# Substitutions in a minibinder against a Eubacteriales response regulator

The target is a response regulator from Eubacteriales, possibly a single domain of it.

Target sequence: MVRIVIYGEHAEETDGLEMMLRAILTEKQRWPVIHTYIGNLENYLHFVRGNPYLIMLVSARGEKGAQIVQRIRENNPAASLIWLSDEKNALEFWKLHANAFGLFPPEREQLEEVLTDCLSRTERRR

Starting binder sequence: SEKDLIASLLRYFAGSPEFDRIVREFEEKGVDLENITEEEAESFLAQVFVRLPQSAIRFFLDLYNQ

Predicted complex (target, then binder):
């Protein structure tokens, strides 16, 4: 079972990401459980806290985006984190030990590549 | 430091076609990768992290951060 937890600031962004994830995973014959949080960081943090088997997909840009990801990584240091953001956060990606970085909005092929890598790594840890 | 990270990337990925294309693009814009500014470094790292294979980036970062 693949459990993906999306954080975003706006429903139109997260809806598009969820649709793209379902299309990718269906093609790979995977059946995801997707949880989506829009703007409610505290509930997101409670949900993800301490579970190393999640895939965290975070759409967050700018300085606020970096602060959000820092909070998320503090609450869950182990689970895979895919961060979709702007160019200015590429250095913060490295500093915050996120697992994959992409520009928002992602191309489907890029999201597929980072998701496949995260799935591989999560399965090897089991 | 970001300069140290970029220097390591330049050594590790030299000869990779896609990486060499990124380097050429930045050098053609007048960027000196050995004396890169913070803003230039952000752009360069974004291109490297987005365009190179994710497995290669992950492997490199795992080694670099040990």
């Amino acid at each position: 079972m693949v459990r993906i937890v999306i954080y975003g600031e706006h429903a139109e962004e997260t809806d598009g990401l969820e649709m793209m994830l379902r299309a990718i995973l269906t093609e790979k014959q995977r059946w995801p459980v997707i949880h989506t949080y829009i703007g409610n960081l505290e509930n997101y943090l409670h949900f993800v806290r301490g579970n190393p088997y999640l895939i965290m997909l975070v759409s967050a840009r700018g300085e606020k985006g970096a602060q959000i990801v820092q909070r998320i990584r503090e609450n869950n240091p182990a689970a895979s984190l895919i961060w979709l953001s702007d160019e200015k956060n590429a250095l913060e990606f490295w500093k915050l030990h996120a697992n994959a970085f992409g520009l928002f909005p992602p191309e489907r092929e890029q999201l597929e590549e980072v998701l496949t890598d995260c799935l591989s790594r999560t399965e090897r840890r089991r | 430091s970001e300069k140290d990270l970029i220097a390591s990337l330049l050594r590790y990925f030299a000869g990779s076609p896609e990486f060499d294309r990124i380097v050429r693009e930045f050098e053609e814009k007048g960027v000196d990768l050995e004396n890169i500014t913070e803003e230039e470094a952000e752009s360069f790292l974004a291109q490297v992290f987005v365009r190179l294979p994710q497995s290669a980036i992950r492997f490199f970062l795992d080694l670099y951060n040990q």

All structures here, and all verdicts on whether a substitution helps, harms or preserves binding, are computed rather than measured.

1. Does Ser1Arg, in the loop at the binder's N-terminus, improve binding to the target? No, it is predicted to be roughly neutral. The binder cannot be placed reliably on the target with either the small serine or the long, positive arginine, so there are no contacts to compare. The starting design remains the best design so far.

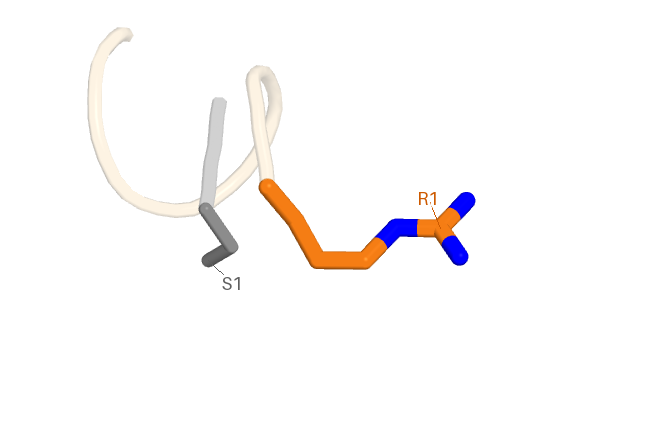
Ser1Arg, with the old side chain in gray and the new one in orange; target residues are blue in close-ups, but none is near enough to appear here. The close-ups each come from a single predicted structure, whose polar contacts are dashed; the description keeps to bonds found in a majority of the models.

2. Suppose Glu42His is introduced into the binder's third helix. What happens to its binding? Probably little, according to the prediction. Exchanging a negative carboxylate for a mostly neutral ring leaves the binding mode as uncertain as before, and Glu42 stays.

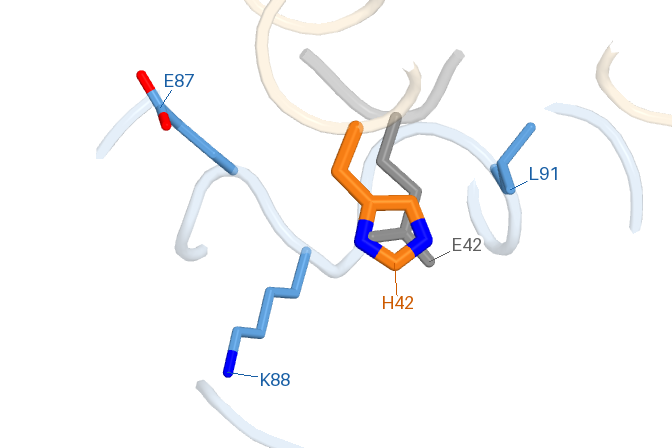
Glu42His, with target residues Glu87, Lys88 and Leu91.

3. What does Ser43Glu, also in the third helix, do to the strength of the complex? It is predicted to weaken it. The side chain becomes longer and negatively charged, but neither version has a trustworthy placement that could show why this hurts. Ser43 is retained.

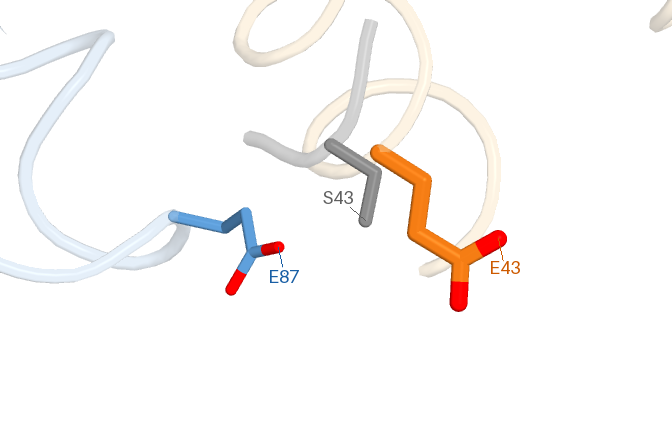
Ser43Glu, with target residue Glu87.

4. Does Val50Lys, farther along the third helix, compromise recognition of the target? Yes, predicted recognition suffers. Trading a compact hydrophobic group for a flexible, charged one may be costly, though with both complexes poorly defined, no particular contact can be blamed. The substitution is dropped.

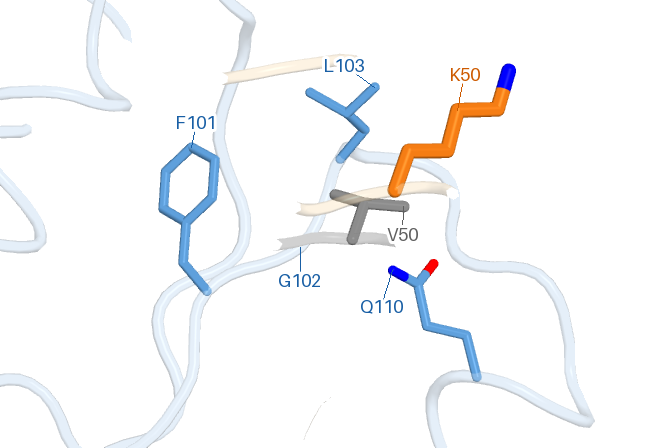
Val50Lys, with target residues Phe101, Gly102, Leu103 and Gln110.

5. Does Phe49Leu, in the third helix, improve binding to the target? No, computed binding is about the same. Leucine keeps the position hydrophobic without the aromatic ring, and the binder still finds no convincing way to sit on the target. The starting design is still the best design so far.

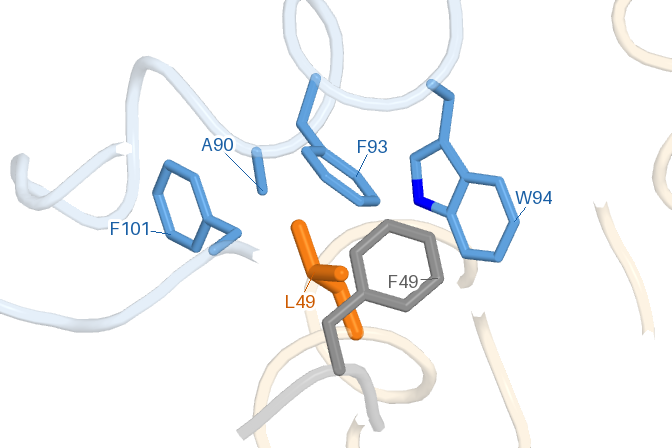
Phe49Leu, with target residues Ala90, Phe93, Trp94 and Phe101.

6. Suppose Glu2Gly is made in the binder's first helix. How does binding respond? It is expected to improve. The binder now has a credible placement, in which Gly2 only grazes the target's Leu91 and Trp94. Since glycine offers so little contact, the benefit may come from removing a charged side chain near these hydrophobic residues. Gly2 is carried forward.

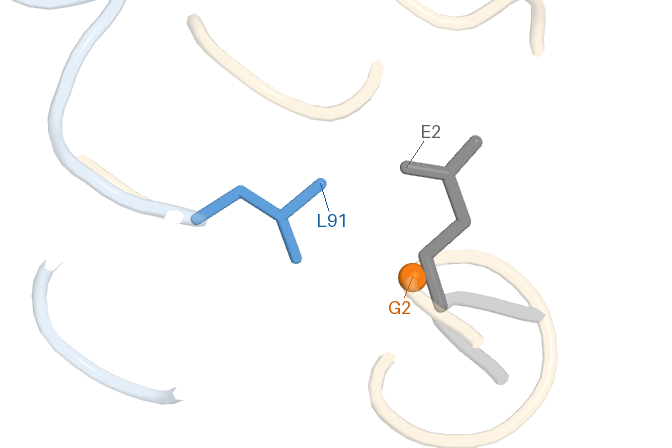
Glu2Gly, with target residue Leu91.

7. What does Glu42Asn, in the third helix, do to the strength of the complex? It strengthens the modelled complex greatly. Glu42 merely rests against the target's Lys88, whereas Asn42 hydrogen-bonds to the backbone of target residues Lys88, Ala90 and Leu91 and lies against Lys88 and Leu91. A short, neutral amide can both donate and accept hydrogen bonds, which probably suits this stretch where a target loop enters a helix. Elsewhere, the binder's Gln54 gains a hydrogen bond to the target backbone at Asn99 and contacts with target Ala100 and Asp117. The best design so far now carries Gly2 and Asn42.

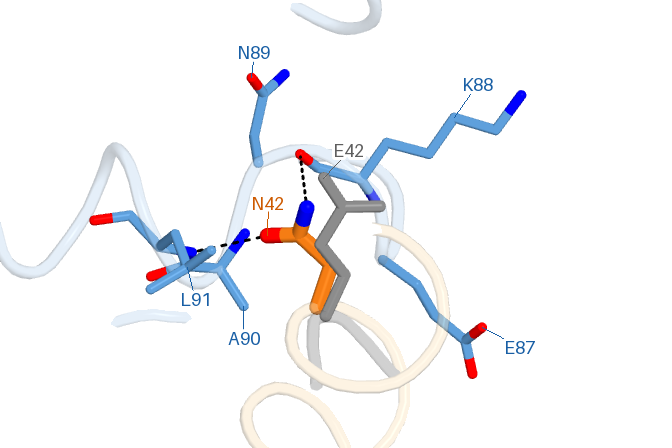
Glu42Asn, with the target segment from Glu87 to Leu91.

8. Does Val50Thr, in the third helix, compromise recognition of the target? No, predicted recognition is essentially unaffected. Valine sits against the target's Phe101, Leu103 and Gln110, while threonine touches Phe101 and Gly102. Their similar branched shapes may explain the tolerance. The binder's Gln54 also loses its new contacts with target Asn99, Ala100 and Asp117, which suggests that these are not essential. With no clear gain, Val50 stays.

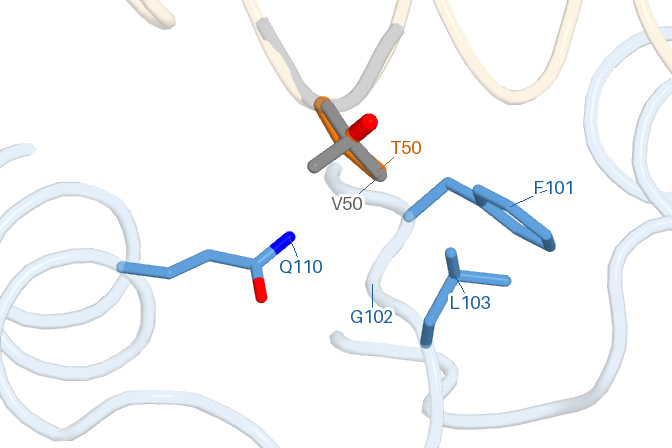
Val50Thr, with target residues Phe101, Gly102, Leu103 and Gln110.

9. Does Asn42Asp, in the third helix, improve binding to the target? No, it makes predicted binding far worse. Aspartate still touches the target's Lys88 and bonds to the Leu91 backbone, but loses the backbone bonds to Lys88 and Ala90. Like the original glutamate, it is negative and has no side-chain hydrogen to donate, a plausible handicap beside backbone carbonyls. The binder's Val50 and Gln54 also lose contacts, and new bonds from its Arg58 to the target backbone at Ala98 and Asn99 do not compensate. Asn42 is kept.

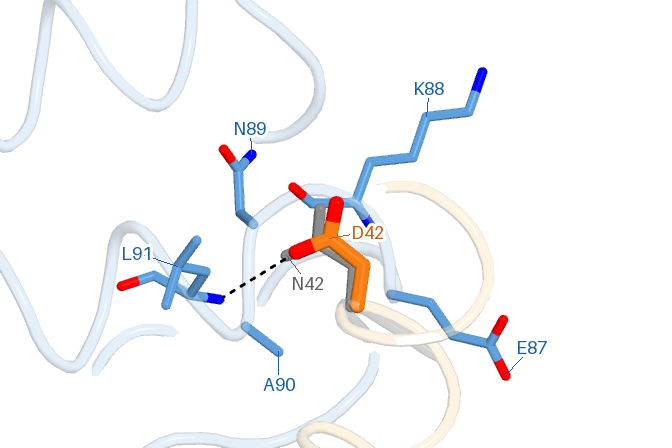
Asn42Asp, with the target segment from Glu87 to Leu91.

10. Suppose Arg58Lys is introduced into the binder's fourth helix. What happens to its binding? It is predicted to weaken sharply. Arginine forms a salt bridge with the target's Asp117 and lies against Asn99 and the like-charged Arg121. Lysine keeps only the contact with Arg121, so it probably feels the repulsion without the offsetting salt bridge. The binder's Val50 also slips from target Phe101 toward Gly102, and its Gln54 lets go of target Asn99 and Ala100. Arg58 remains.

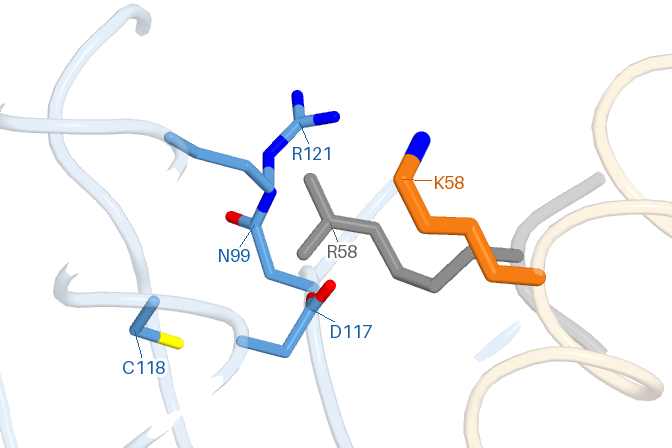
Arg58Lys, with target residues Asn99, Asp117, Cys118 and Arg121.

11. What does Arg58Trp, at the same position, do to the strength of the complex? It weakens the computed complex. Tryptophan cannot form the salt bridge, and the binder's Gln54 again parts from target Asn99 and Ala100. The broad ring does lie against the target's Asn99, Asp117, Cys118 and Arg121 without charge repulsion, which may be why it costs less than lysine. The best design so far keeps arginine.

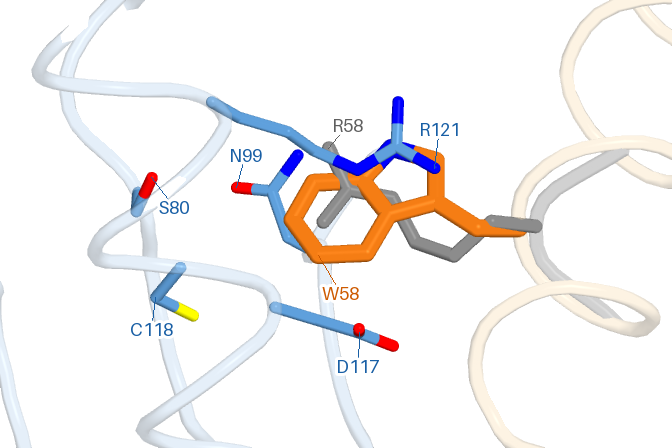
Arg58Trp, with target residues Ser80, Asn99, Asp117, Cys118 and Arg121.

12. Does Ala46Leu, in the third helix, compromise recognition of the target? Yes, the prediction is that it does so severely. Alanine's methyl group sits against the target's Glu87, and with leucine the binder no longer has a dependable placement at all. A likely reason is that the helix approaches the target too closely here to admit a larger side chain. Ala46 stays.

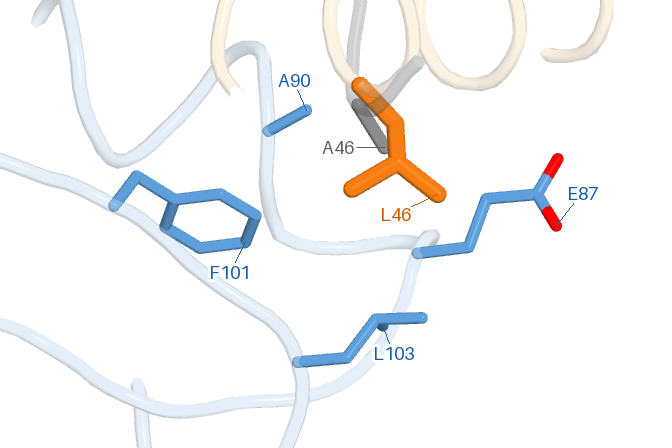
Ala46Leu, with target residues Glu87, Ala90, Phe101 and Leu103.

13. Does Phe49Tyr, in the third helix, improve binding to the target? No, modelled binding becomes much worse. Phenylalanine nestles among the target's Ala90, Phe93 and Phe101, while tyrosine keeps only the two aromatic partners. The binder's Val50 also loses target Phe101, and its Gln54 loses target Asn99 and Ala100. The added hydroxyl probably fits poorly in this nonpolar patch and disturbs the nearby packing. Phe49 is retained.

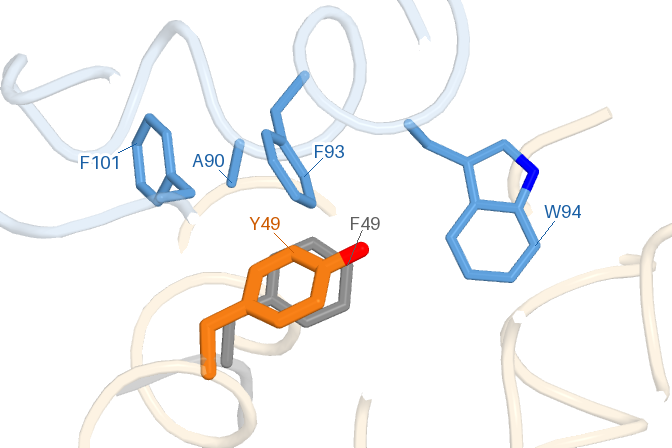
Phe49Tyr, with target residues Ala90, Phe93, Trp94 and Phe101.

14. Suppose Leu5Val is made in the binder's first helix. How does binding respond? It is expected to weaken greatly. Both residues touch the target's Trp94, so the local contact does not explain the loss. Contacts do shift at the binder's Leu45, Val50, Gln54 and Arg58, and valine, being shorter and less suited to a helix, may change how the whole binder sits. Leu5 stays.

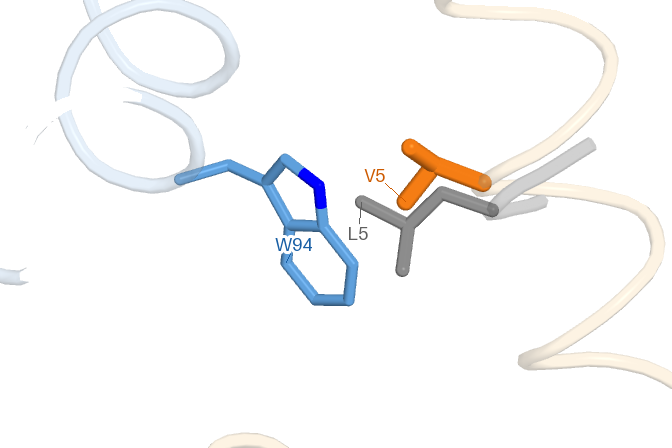
Leu5Val, with target residue Trp94.

15. What does Asn65Asp, in the fourth helix, do to the strength of the complex? It is predicted to strengthen it. Both residues hydrogen-bond to the target's Trp94, but a carboxylate may be the better acceptor for the indole NH. Meanwhile, the binder's Arg58 gains hydrogen bonds to the target backbone at Ala98 and Asn99. It gives up its packing against Asn99 and its salt bridge to Asp117, and its charge moves away from that of target Arg121. Either site could contribute to the gain. Asp65 joins Gly2 and Asn42 in the best design so far.

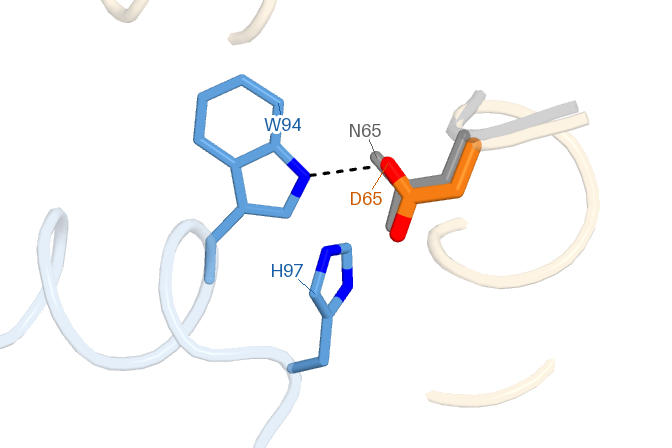
Asn65Asp, with target residues Trp94 and His97.

16. Does Glu38Tyr, early in the third helix, compromise recognition of the target? No, computed recognition hardly changes. Glutamate only brushes the target's Leu91, whereas tyrosine rests against it, and the binder's Asn42 picks up packing there too. The extra contact brings no clear benefit, perhaps because it lies at the rim of the interface. The substitution is not kept.

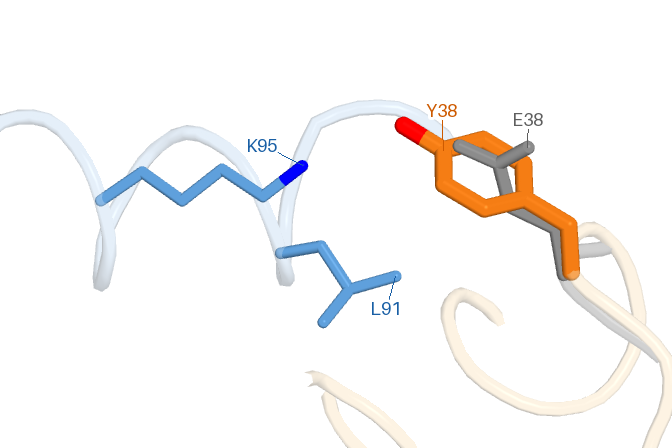
Glu38Tyr, with target residues Leu91 and Lys95.

The best design overall combines Glu2Gly, Glu42Asn and Asn65Asp. It is predicted to bind far better than the starting design, and its interface is modelled with confidence.

Final binder sequence: SGKDLIASLLRYFAGSPEFDRIVREFEEKGVDLENITEEEANSFLAQVFVRLPQSAIRFFLDLYDQ

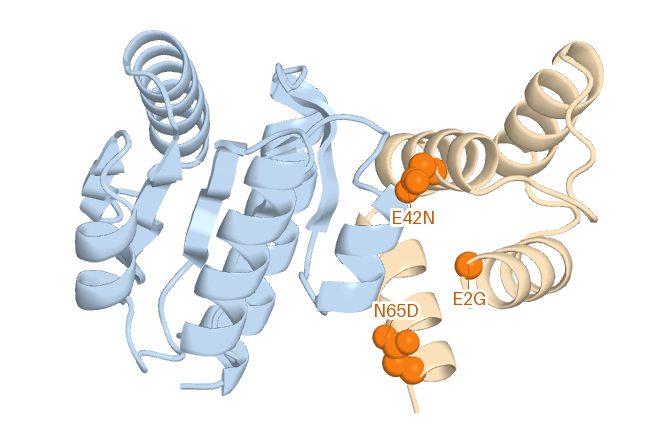
The whole final complex, with the target in pale blue, the binder in pale orange and the side chains that differ from the start as orange spheres.

The predictions favor a binder that covers the target's hydrophobic surface with closely fitted nonpolar side chains. Binder Phe49 meets target Ala90, Phe93 and Phe101, and binder Val50 meets target Phe101, Leu103 and Gln110. Position 50 tolerates the similarly shaped threonine, while leucine at 49 is neutral only in a design with no reliable placement, which says little about the final interface. Position 5 favors leucine against target Trp94, and position 46 a small residue against target Glu87, to which binder Ser43 also hydrogen-bonds. The binder's Leu45, Leu61 and Tyr64 cover target Leu91, Phe93 and Trp94 respectively, although no round tests them.

Around this core, the predictions favor specific hydrogen-bonding groups: a neutral amide at position 42 for the target backbone near Leu91, arginine at 58 for the target backbone at Ala98 and Asn99, and a carboxylate at 65 for target Trp94. Binder Gln54 adds a bond to the target's Asn99 backbone, though that bond appears dispensable. The predictions disfavor glutamate at 2 or 43, an acidic residue at 42, valine at 5, leucine's bulk at 46, a ring hydroxyl at 49, lysine at 50, and lysine or tryptophan at 58. Chemical resemblance is a poor guarantee against this target, since several of the largest predicted losses come from substitutions usually considered conservative.